Q: The target is a chromosome partitioning protein from Paracoccaceae: MSTKTPILIAAMNRKGGIGKTTLVRALTSAIVHAGKSVLLIDTDPNRALISWQLRAQEAGFGSPLMSCKETLDMDVLNTMLDEAFDAGAVDFIIIDTQGGGGVWADTIAAQVHIIVAPVILARTDVEDSLKSFAWYQRLADRVDQPELLPKYCSVITKFDSKTRSGESKLRQTEQQHLLTVAQKLKPLSYALRLRPAYQDMDETGLLGEIARRMREEANVLKRGQAVRFEEALQEATYVLNELLAEGSGVSFDPEAAHA

The starting binder is a nanobody, numbered sequentially: EVQLVESGGGLVQPGRSLTLSCAASGFIRFYDVIGWYRQAPGKQRELVAAILHYKKYYIDSVRGRFTISRDNAKNSIYLQMNSLRPEDTALYYCARWNLFRSPKDPGSYWGQGTQVTVSS

Modelled complex:
């Protein structure tokens, strides 16, 4: 009897970078906080994701629901996926890929059901994201059944909107980039905003575990700091839910971030 | 090495239903596309339906009438065929392939086929 069929997500962009790394770790935080297991597969030679997972575990900001493996070998990757599928022991697999257009991208695209790609609202980043999407669009020309290709989902990251009076504070160039991205990439409705909590996540570990540690502090000011991590976790949960709604129908409670 | 064995074919009247089964022996990789082809007398083999993960593909003439599914625990693939028509009459084959390589390429595998006949 099969117990679980993992949802396979590939995180891609044309150049490796902070946007993709933060996106993977934020999604991982949301998955683990929802009580779901995740296998991370680090295929980047700089090993940032597996190093993060090890630091988080050693410092007490990891989780037994999170595991990480690494490989630079496609045959080993395929074996890892086959074993995870046969075991039925994890809810999610996230593959952190090298940049788009590499030797791995086409093969990984054929194996996952969701591709998630960050976009930062700056000229070079938007241009790179459009090239990545163009690569994805051309995949349809290279396969017999394009309906079987994974869904491609763009997520705006490092989004710095400060609207409090009902008016945008985006610079004119950022507004132009947002319009271009909205028209050409049709990104998810939720974005990962520019937050110090994501930088602390990248340094320390899972958002939910950082928040939990702060809630346990005797110092009332430190307990109050947990809200920043809980808000980031809630935001990541909204992004995760929208990502999954495009294909799987699975949904998690964003308010559980405050539990 | 993978062997595919089709079953479930038969003679049925128009408008009736059949379920085809494809039992796999040996290892089918998680990322293999599995699907059904059919060949009517005097015609070329045509893809009918395919499945990869949870994503499904159907040709237009069967969309809404046929449903493909996969049971990983039983290592089996099914084709539920509803509202059968005489033009669905064919020898139905189970096949596996890679998304970037067609079933006719090296490394693809075919079963023996199961006959479906829809006749008044």
């Amino acid at each position: 009897m099969s117990t679980k069929t993992p949802i396979l997500i590939a995180a891609m962009n044309r150049k490796g970078g902070i946007g993709k790394t933060t996106l993977v770790r934020a999604l991982t935080s949301a998955i683990v906080h929802a009580g779901k297991s995740v296998l991370l597969i680090d295929t980047d030679p700089n090993r940032a994701l597996i190093s993060w997972q090890l630091r988080a575990q050693e410092a007490g900001f990891g989780s037994p629901l999170m595991s990480c493996k690494e490989t630079l070998d496609m045959d080993v990757l395929n074996t890892m996926l086959d074993e995870a599928f046969d075991a039925g022991a994890v809810d999610f697999i996230i593959i952190d890929t090298q940049g788009g257009g590499g030797v791995w991208a086409d093969t990984i695209a054929a194996q996952v059901h969701i591709i998630v790609a960050p976009v930062i609202l700056a000229r070079t980043d938007v241009e790179d994201s459009l090239k990545s999407f163009a690569w994805y669009q051309r995949l349809a020309d290279r396969v017999d059944q394009p309906e079987l290709l994974p869904k491609y989902c763009s997520v705006i990251t490092k989004f710095d909107s400060k609207t409090r009076s009902g008016e945008s504070k985006l610079r004119q160039t950022e507004q132009q980039h947002l319009l271009t991205v909205a028209q050409k990439l049709k990104p998810l409705s939720y974005a990962l905003r520019l937050r110090p909590a994501y930088q602390d996540m990248d340094e320390t570990g899972l958002l939910g575990e950082i928040a939990r540690r702060m809630r346990e502090e005797a110092n009332v000011l430190k307990r109050g700091q947990a809200v920043r991590f809980e808000e980031a976790l809630q935001e990541a949960t909204y992004v995760l839910n929208e990502l999954l709604a495009e294909g799987s129908g699975v949904s998690f409670d964003p308010e559980a971030a405050h539990a | 090495e993978v062997q595919l064995v089709e079953s479930g074919g038969g003679l049925v009247q128009p408008g009736r239903s059949l379920t085809l089964s494809c039992a796999a022996s040996g290892f089918i990789r998680f990322y293999d596309v599995i699907g059904w082809y059919r060949q009517a007398p005097g015609k070329q083999r045509e893809l009918v339906a395919a499945i990869l993960h949870y994503k499904k593909y159907y040709i237009d003439s069967v969309r809404g009438r046929f449903t493909i599914s996969r049971d990983n625990a039983k290592n089996s693939i099914y084709l539920q065929m509803n509202s059968l028509r005489p033009e669905d009459t064919a020898l139905y084959y189970c096949a596996r392939w890679n998304l970037f390589r067609s079933p006719k390429d090296p490394g693809s595998y075919w079963g023996q086929g199961t006959q479906v006949t829809v006749s008044s």

A: Every effect on binding described here comes from evaluating predicted complexes, so structures and outcomes alike are computed rather than measured.

Q: With the starting design as the reference, what does F27Y+K55V do?

A: Binder F27, in CDR1, rests against target D82, while K55, in CDR2, lies along target L148 and P150. The pair is predicted to be very harmful. The nanobody can no longer be placed reliably on the target, and neither substitution can be blamed separately.

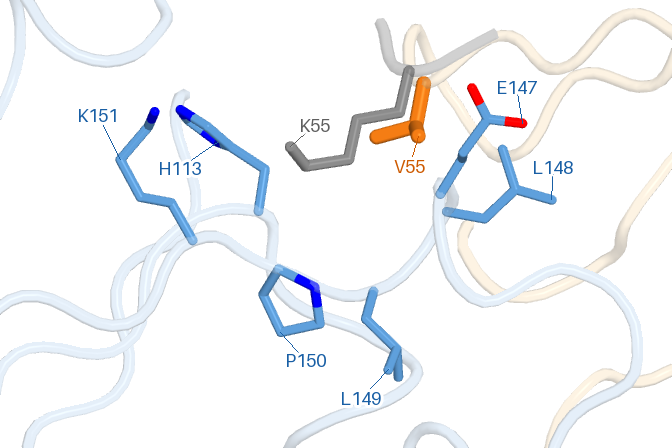
K55V overlaid on the reference pose near target L148 and P150, with the old side chain gray, the new one orange and target residues blue. Dashes in these pictures mark polar contacts in a single prediction; the description keeps to bonds found in a majority of the models.

Q: What about L52M?

A: Binder L52, in CDR2, touches target L148. The substitution is predicted to be harmless but brings no clear gain, so the reference stays. Methionine reaches the same leucine, suggesting that either hydrophobic side chain can serve.

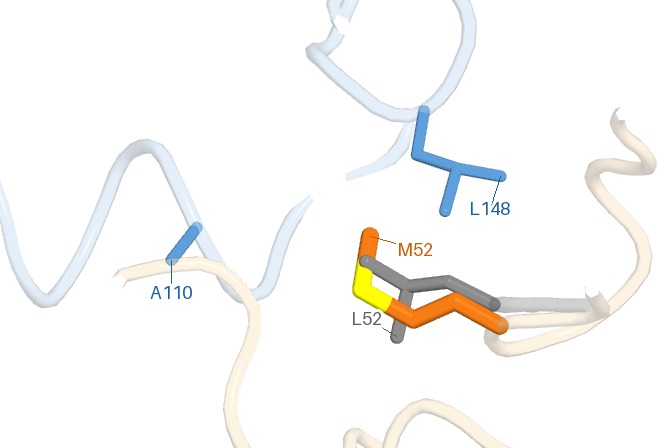
L52M beside target A110 and L148.

Q: And K55R, at the lysine lying along target L148 and P150?

A: This is expected to help, and the variant becomes the reference. Arginine keeps both contacts, adds target L149, and hydrogen bonds to the backbone of V112, L148 and L149. Its guanidinium group can donate to several carbonyls at once, which probably explains the advantage over lysine.

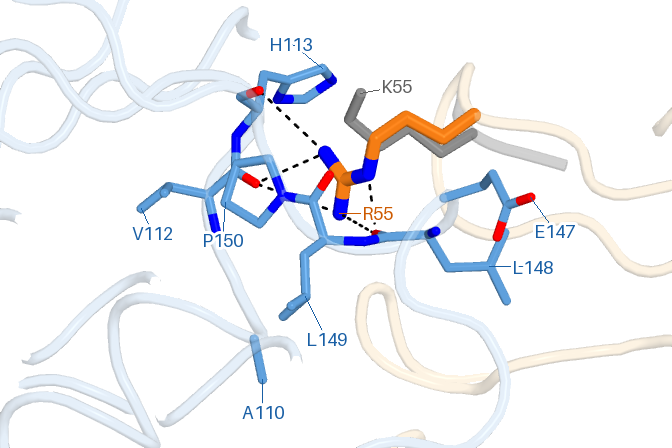
K55R among target V112, L148, L149 and P150.

Q: How does H53P+S102G compare?

A: Binder H53, in CDR2, hydrogen bonds to the backbone of target Q111 and leans on H113. S102, in CDR3, only grazes target D144. Together the substitutions are expected to hurt, and neither is kept. Proline finds no steady partner, and glycine remains peripheral. The nanobody shifts, bringing its Y54 to target L8, L81 and D82 while its F30 leaves L81 and F85. Losing the histidine's contacts is a plausible cause, though the pair cannot establish that.

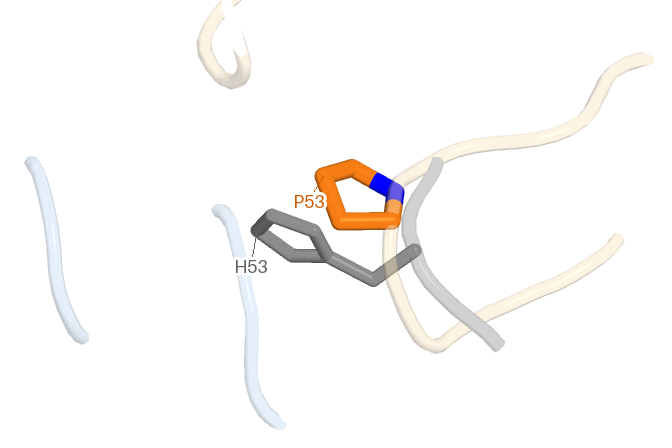
H53P, with the reference binder overlaid on the variant's pose.

Q: What if H53A alone replaces that histidine beside target Q111 and H113?

A: That is also predicted to be harmful, so H53 stays. Alanine makes no lasting target contact, which supports the idea that the histidine's reach and hydrogen bonding matter.

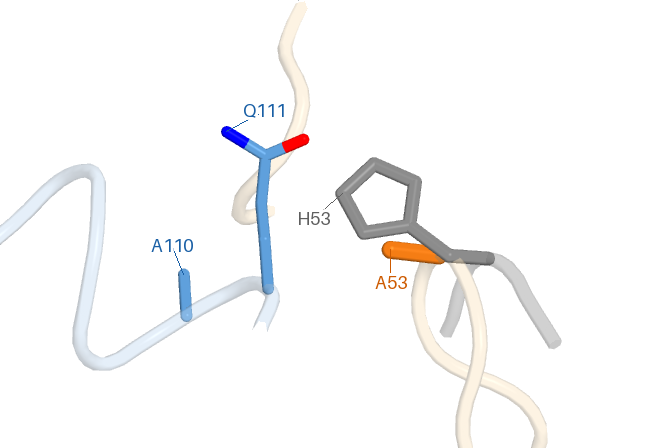
H53A near target A110 and Q111, with the reference binder overlaid on the variant's pose.

Q: What happens with F30S+F100Y?

A: Binder F30, in CDR1, contacts target L81, D82, F85 and Q111. F100, in CDR3, sits against target D106, A110, L139 and V143. The combination is predicted to be helpful and becomes the reference. Serine retains only F85, while tyrosine hydrogen bonds to D106. Binder Y31 also gains target L81 and a bond to the N78 backbone, and binder F27 reaches target D86. A hydroxyl suits an aspartate partner, but the rearranged CDR1 contacts could contribute too.

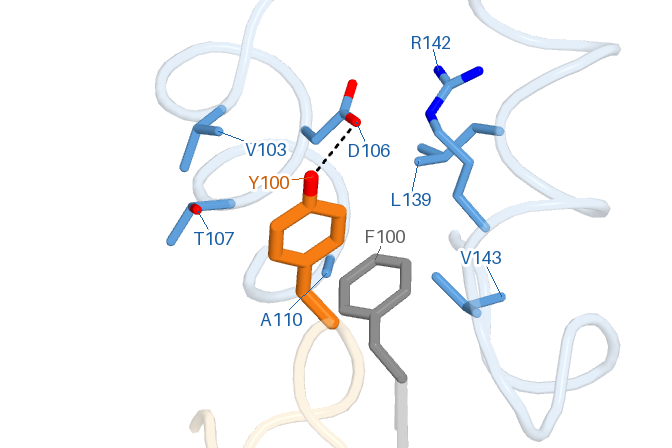
F100Y near target D106, A110, L139 and V143.

Q: And Y57V?

A: Binder Y57, in CDR2, lies across target Q145, E147 and L148. Valine is expected to help and is carried forward. It still touches E147 and L148, while binder W97 now settles against Q145. The smaller side chain may leave the tryptophan more room.

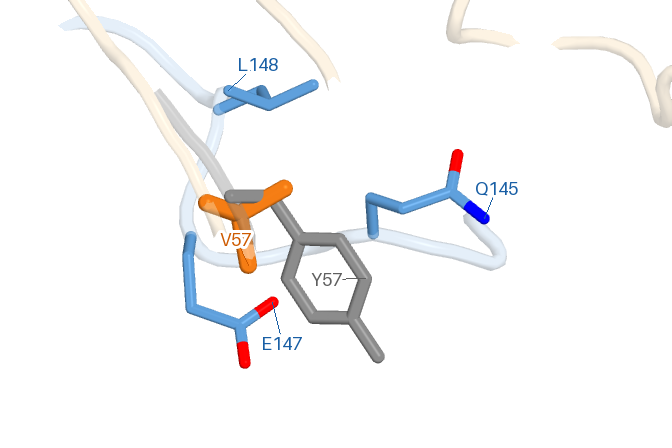
Y57V beside target Q145, E147 and L148.

Q: What does L99D do?

A: Binder L99, in CDR3, nestles among target A110, V143, Q145, L148 and L149. Aspartate is expected to hurt badly, so leucine stays. No dependable binding arrangement emerges, probably because burying a negative charge among mostly nonpolar side chains is costly.

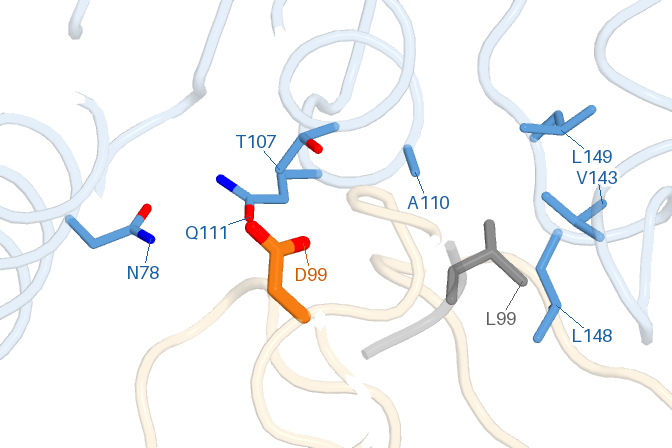
L99D overlaid on the reference pose near target A110, V143, L148 and L149.

Q: How about Y31H+R55G?

A: Binder Y31 touches target L81, D82, F85 and Q111, hydrogen bonding to D82 and the N78 backbone. R55 by now bonds to the backbone of target V112, H113, L148 and L149. Replacing both is predicted to be severely harmful, and the reference stands. The modelled complex is too uncertain to read. Glycine cannot supply arginine's side-chain bonds and histidine is shorter than tyrosine, so either loss could matter.

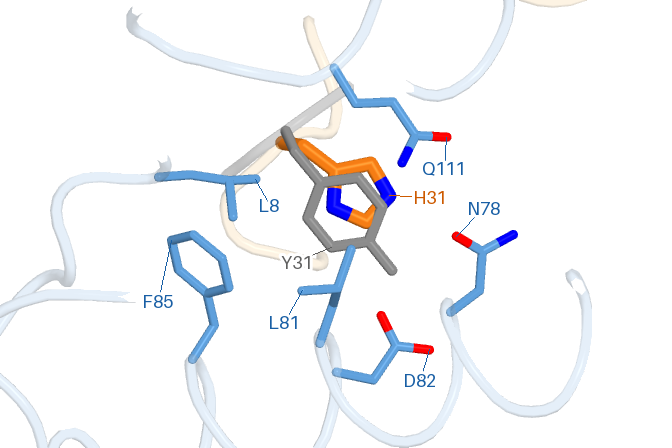
Y31H overlaid on the reference pose near target N78, L81, D82 and F85.

Q: What comes of S30F+K56T?

A: Binder S30 contacts target F85, and K56, in CDR2, merely brushes target L148. This pair is expected to help, giving a new reference. The restored phenylalanine spreads across target T5, P6, L8, L81 and F85, while threonine stays marginal. Binder H53 gains target V112 and framework N72 gains F85, although binder F27 loses D86. Covering the hydrophobic patch is the likelier explanation, but the two substitutions are not separated.

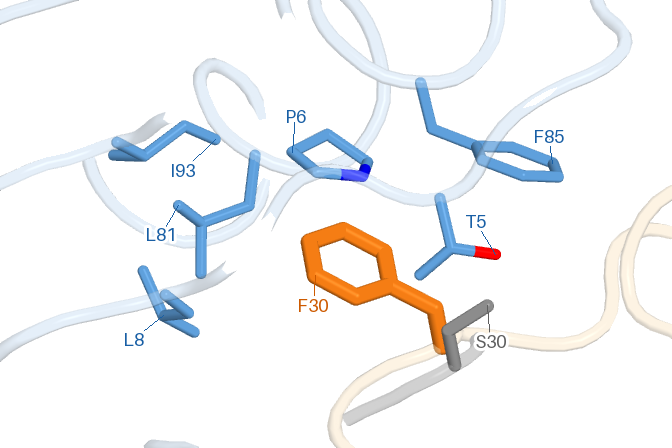
S30F among target T5, P6, L8, L81 and F85.

Q: And Y100N?

A: Binder Y100 hydrogen bonds to target D106 and also touches T107 and L139. Asparagine is predicted to be harmful and is not kept. It bonds to T107 and the D106 backbone but no longer reaches L139, and binder F30 and Y31 lose some contacts. Hydrogen bonds apparently do not make up for the aromatic ring.

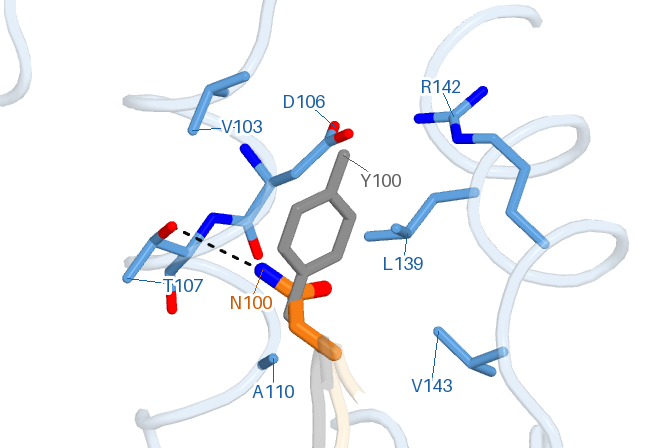
Y100N near target D106, T107, A110 and L139.

Q: What is the prediction for F30V+L52I?

A: Binder F30 covers the patch around target L8 and F85, and L52 meets target L148. The pair is expected to hurt greatly, leaving the reference unchanged. The nanobody shifts: valine touches target Q111 instead, isoleucine only skims A110 and L148, and binder Y31 loses target N78. Valine may be too short for the patch, or isoleucine's branching may fit poorly.

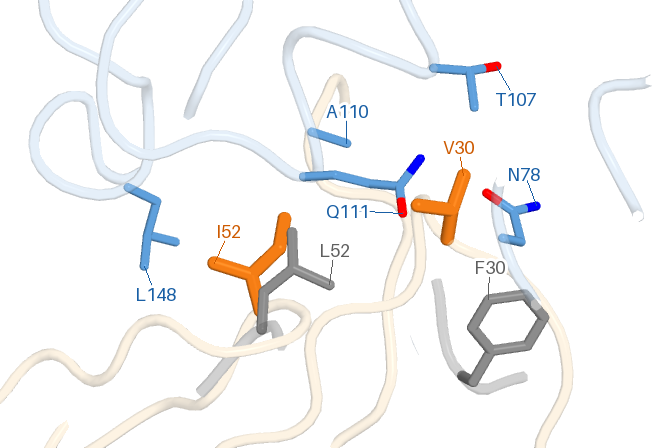
F30V+L52I near target A110, Q111 and L148, with the reference binder overlaid on the variant's pose.

Q: What about R55L+V57I?

A: Binder R55 bonds to the target backbone around V112 and L149, while V57 touches target E147 and L148. This variant is predicted to be very harmful and is dropped. It has no trustworthy placement. Leucine's side chain cannot hydrogen bond, a likely cause, though isoleucine may share responsibility.

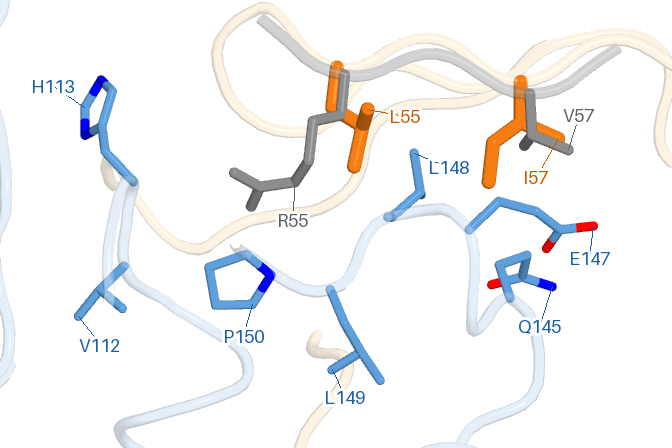
R55L+V57I overlaid on the reference pose near target V112, E147, L148 and L149.

Q: And R55Y alone, at that same backbone-binding arginine?

A: Tyrosine is expected to hurt badly, so R55 remains. No reliable contacts can be read, but a single hydroxyl on a rigid ring presumably cannot reproduce arginine's spread of bonds.

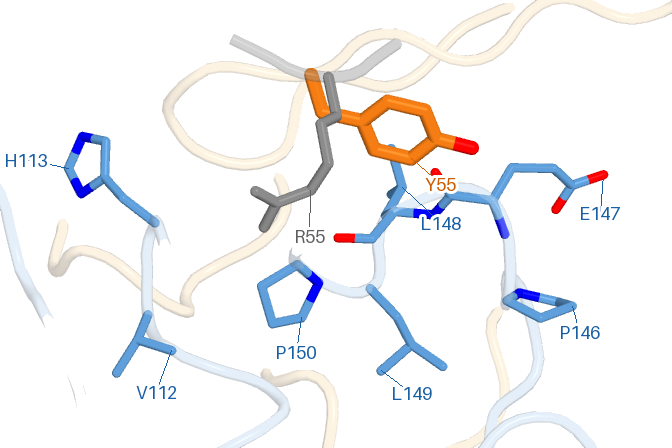
R55Y overlaid on the reference pose near target V112, H113, L148 and L149.

Q: Binder R55 also lies against target L148, L149 and P150. How does R55F fare?

A: It too is predicted to be highly harmful and is set aside. Again the binding geometry is uncertain. Hydrophobic bulk seems a poor replacement for a flexible side chain with a positive, hydrogen-donating tip.

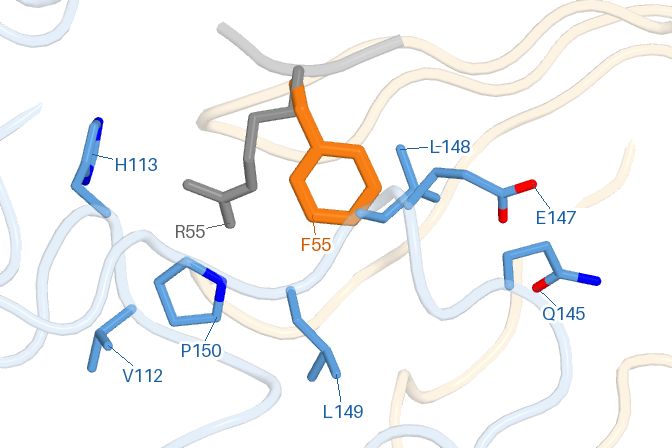
R55F overlaid on the reference pose near target L148, L149 and P150.

Q: What does V33F+H53Y do?

A: Binder V33, in CDR1, touches target L148. H53 rests against target V112 and hydrogen bonds to H113 and the Q111 backbone. These substitutions are expected to hurt severely, and the reference holds. No convincing complex forms in the prediction. Both side chains grow, so crowding is plausible, but there are no contacts to confirm it.

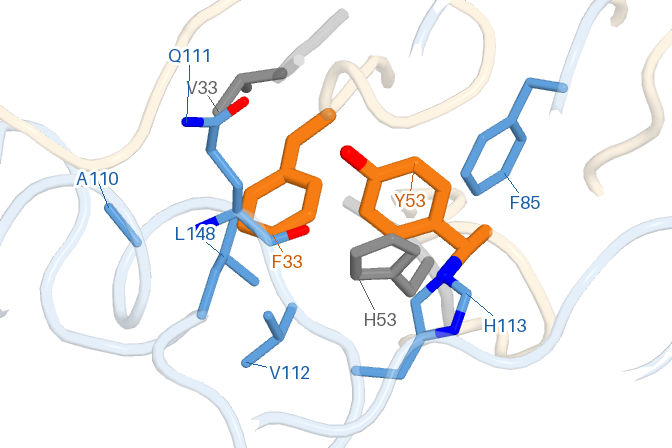
V33F+H53Y near target Q111, V112, H113 and L148.

Q: Which design comes out best overall?

A: The one carrying K55R+K56T+Y57V+F100Y, with position 30 back at phenylalanine. Together these are expected to help greatly relative to the start, and the interface is modelled with confidence.

Its sequence is: EVQLVESGGGLVQPGRSLTLSCAASGFIRFYDVIGWYRQAPGKQRELVAAILHYRTVYIDSVRGRFTISRDNAKNSIYLQMNSLRPEDTALYYCARWNLYRSPKDPGSYWGQGTQVTVSS

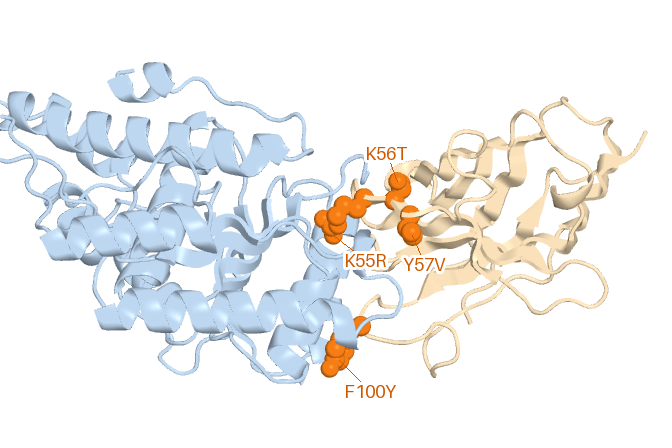
The whole final complex, with the target pale blue, the binder pale orange and side chains that differ from the start as orange spheres.

Q: What does this target want from a binder?

A: The predictions favor arginine at binder position 55, bonding to the target backbone at V112, H113, L148 and L149, with histidine at 53 engaging Q111 and H113. Around target L148 they favor moderately sized hydrophobic side chains: leucine at 99, leucine or methionine at 52, and valine over tyrosine at 57. At 100, tyrosine offers both a ring against target L139 and a hydroxyl for D106. Aromatic residues at 30 and 31 appear to suit the surface around target L8, L81 and F85, though that evidence comes from paired substitutions.

The predictions disfavor aromatic residues at 55, aspartate at 99, alanine at 53 and asparagine at 100. Less directly, paired variants argue against glycine or aliphatic residues at 55, and against enlarging 33 and 53 together.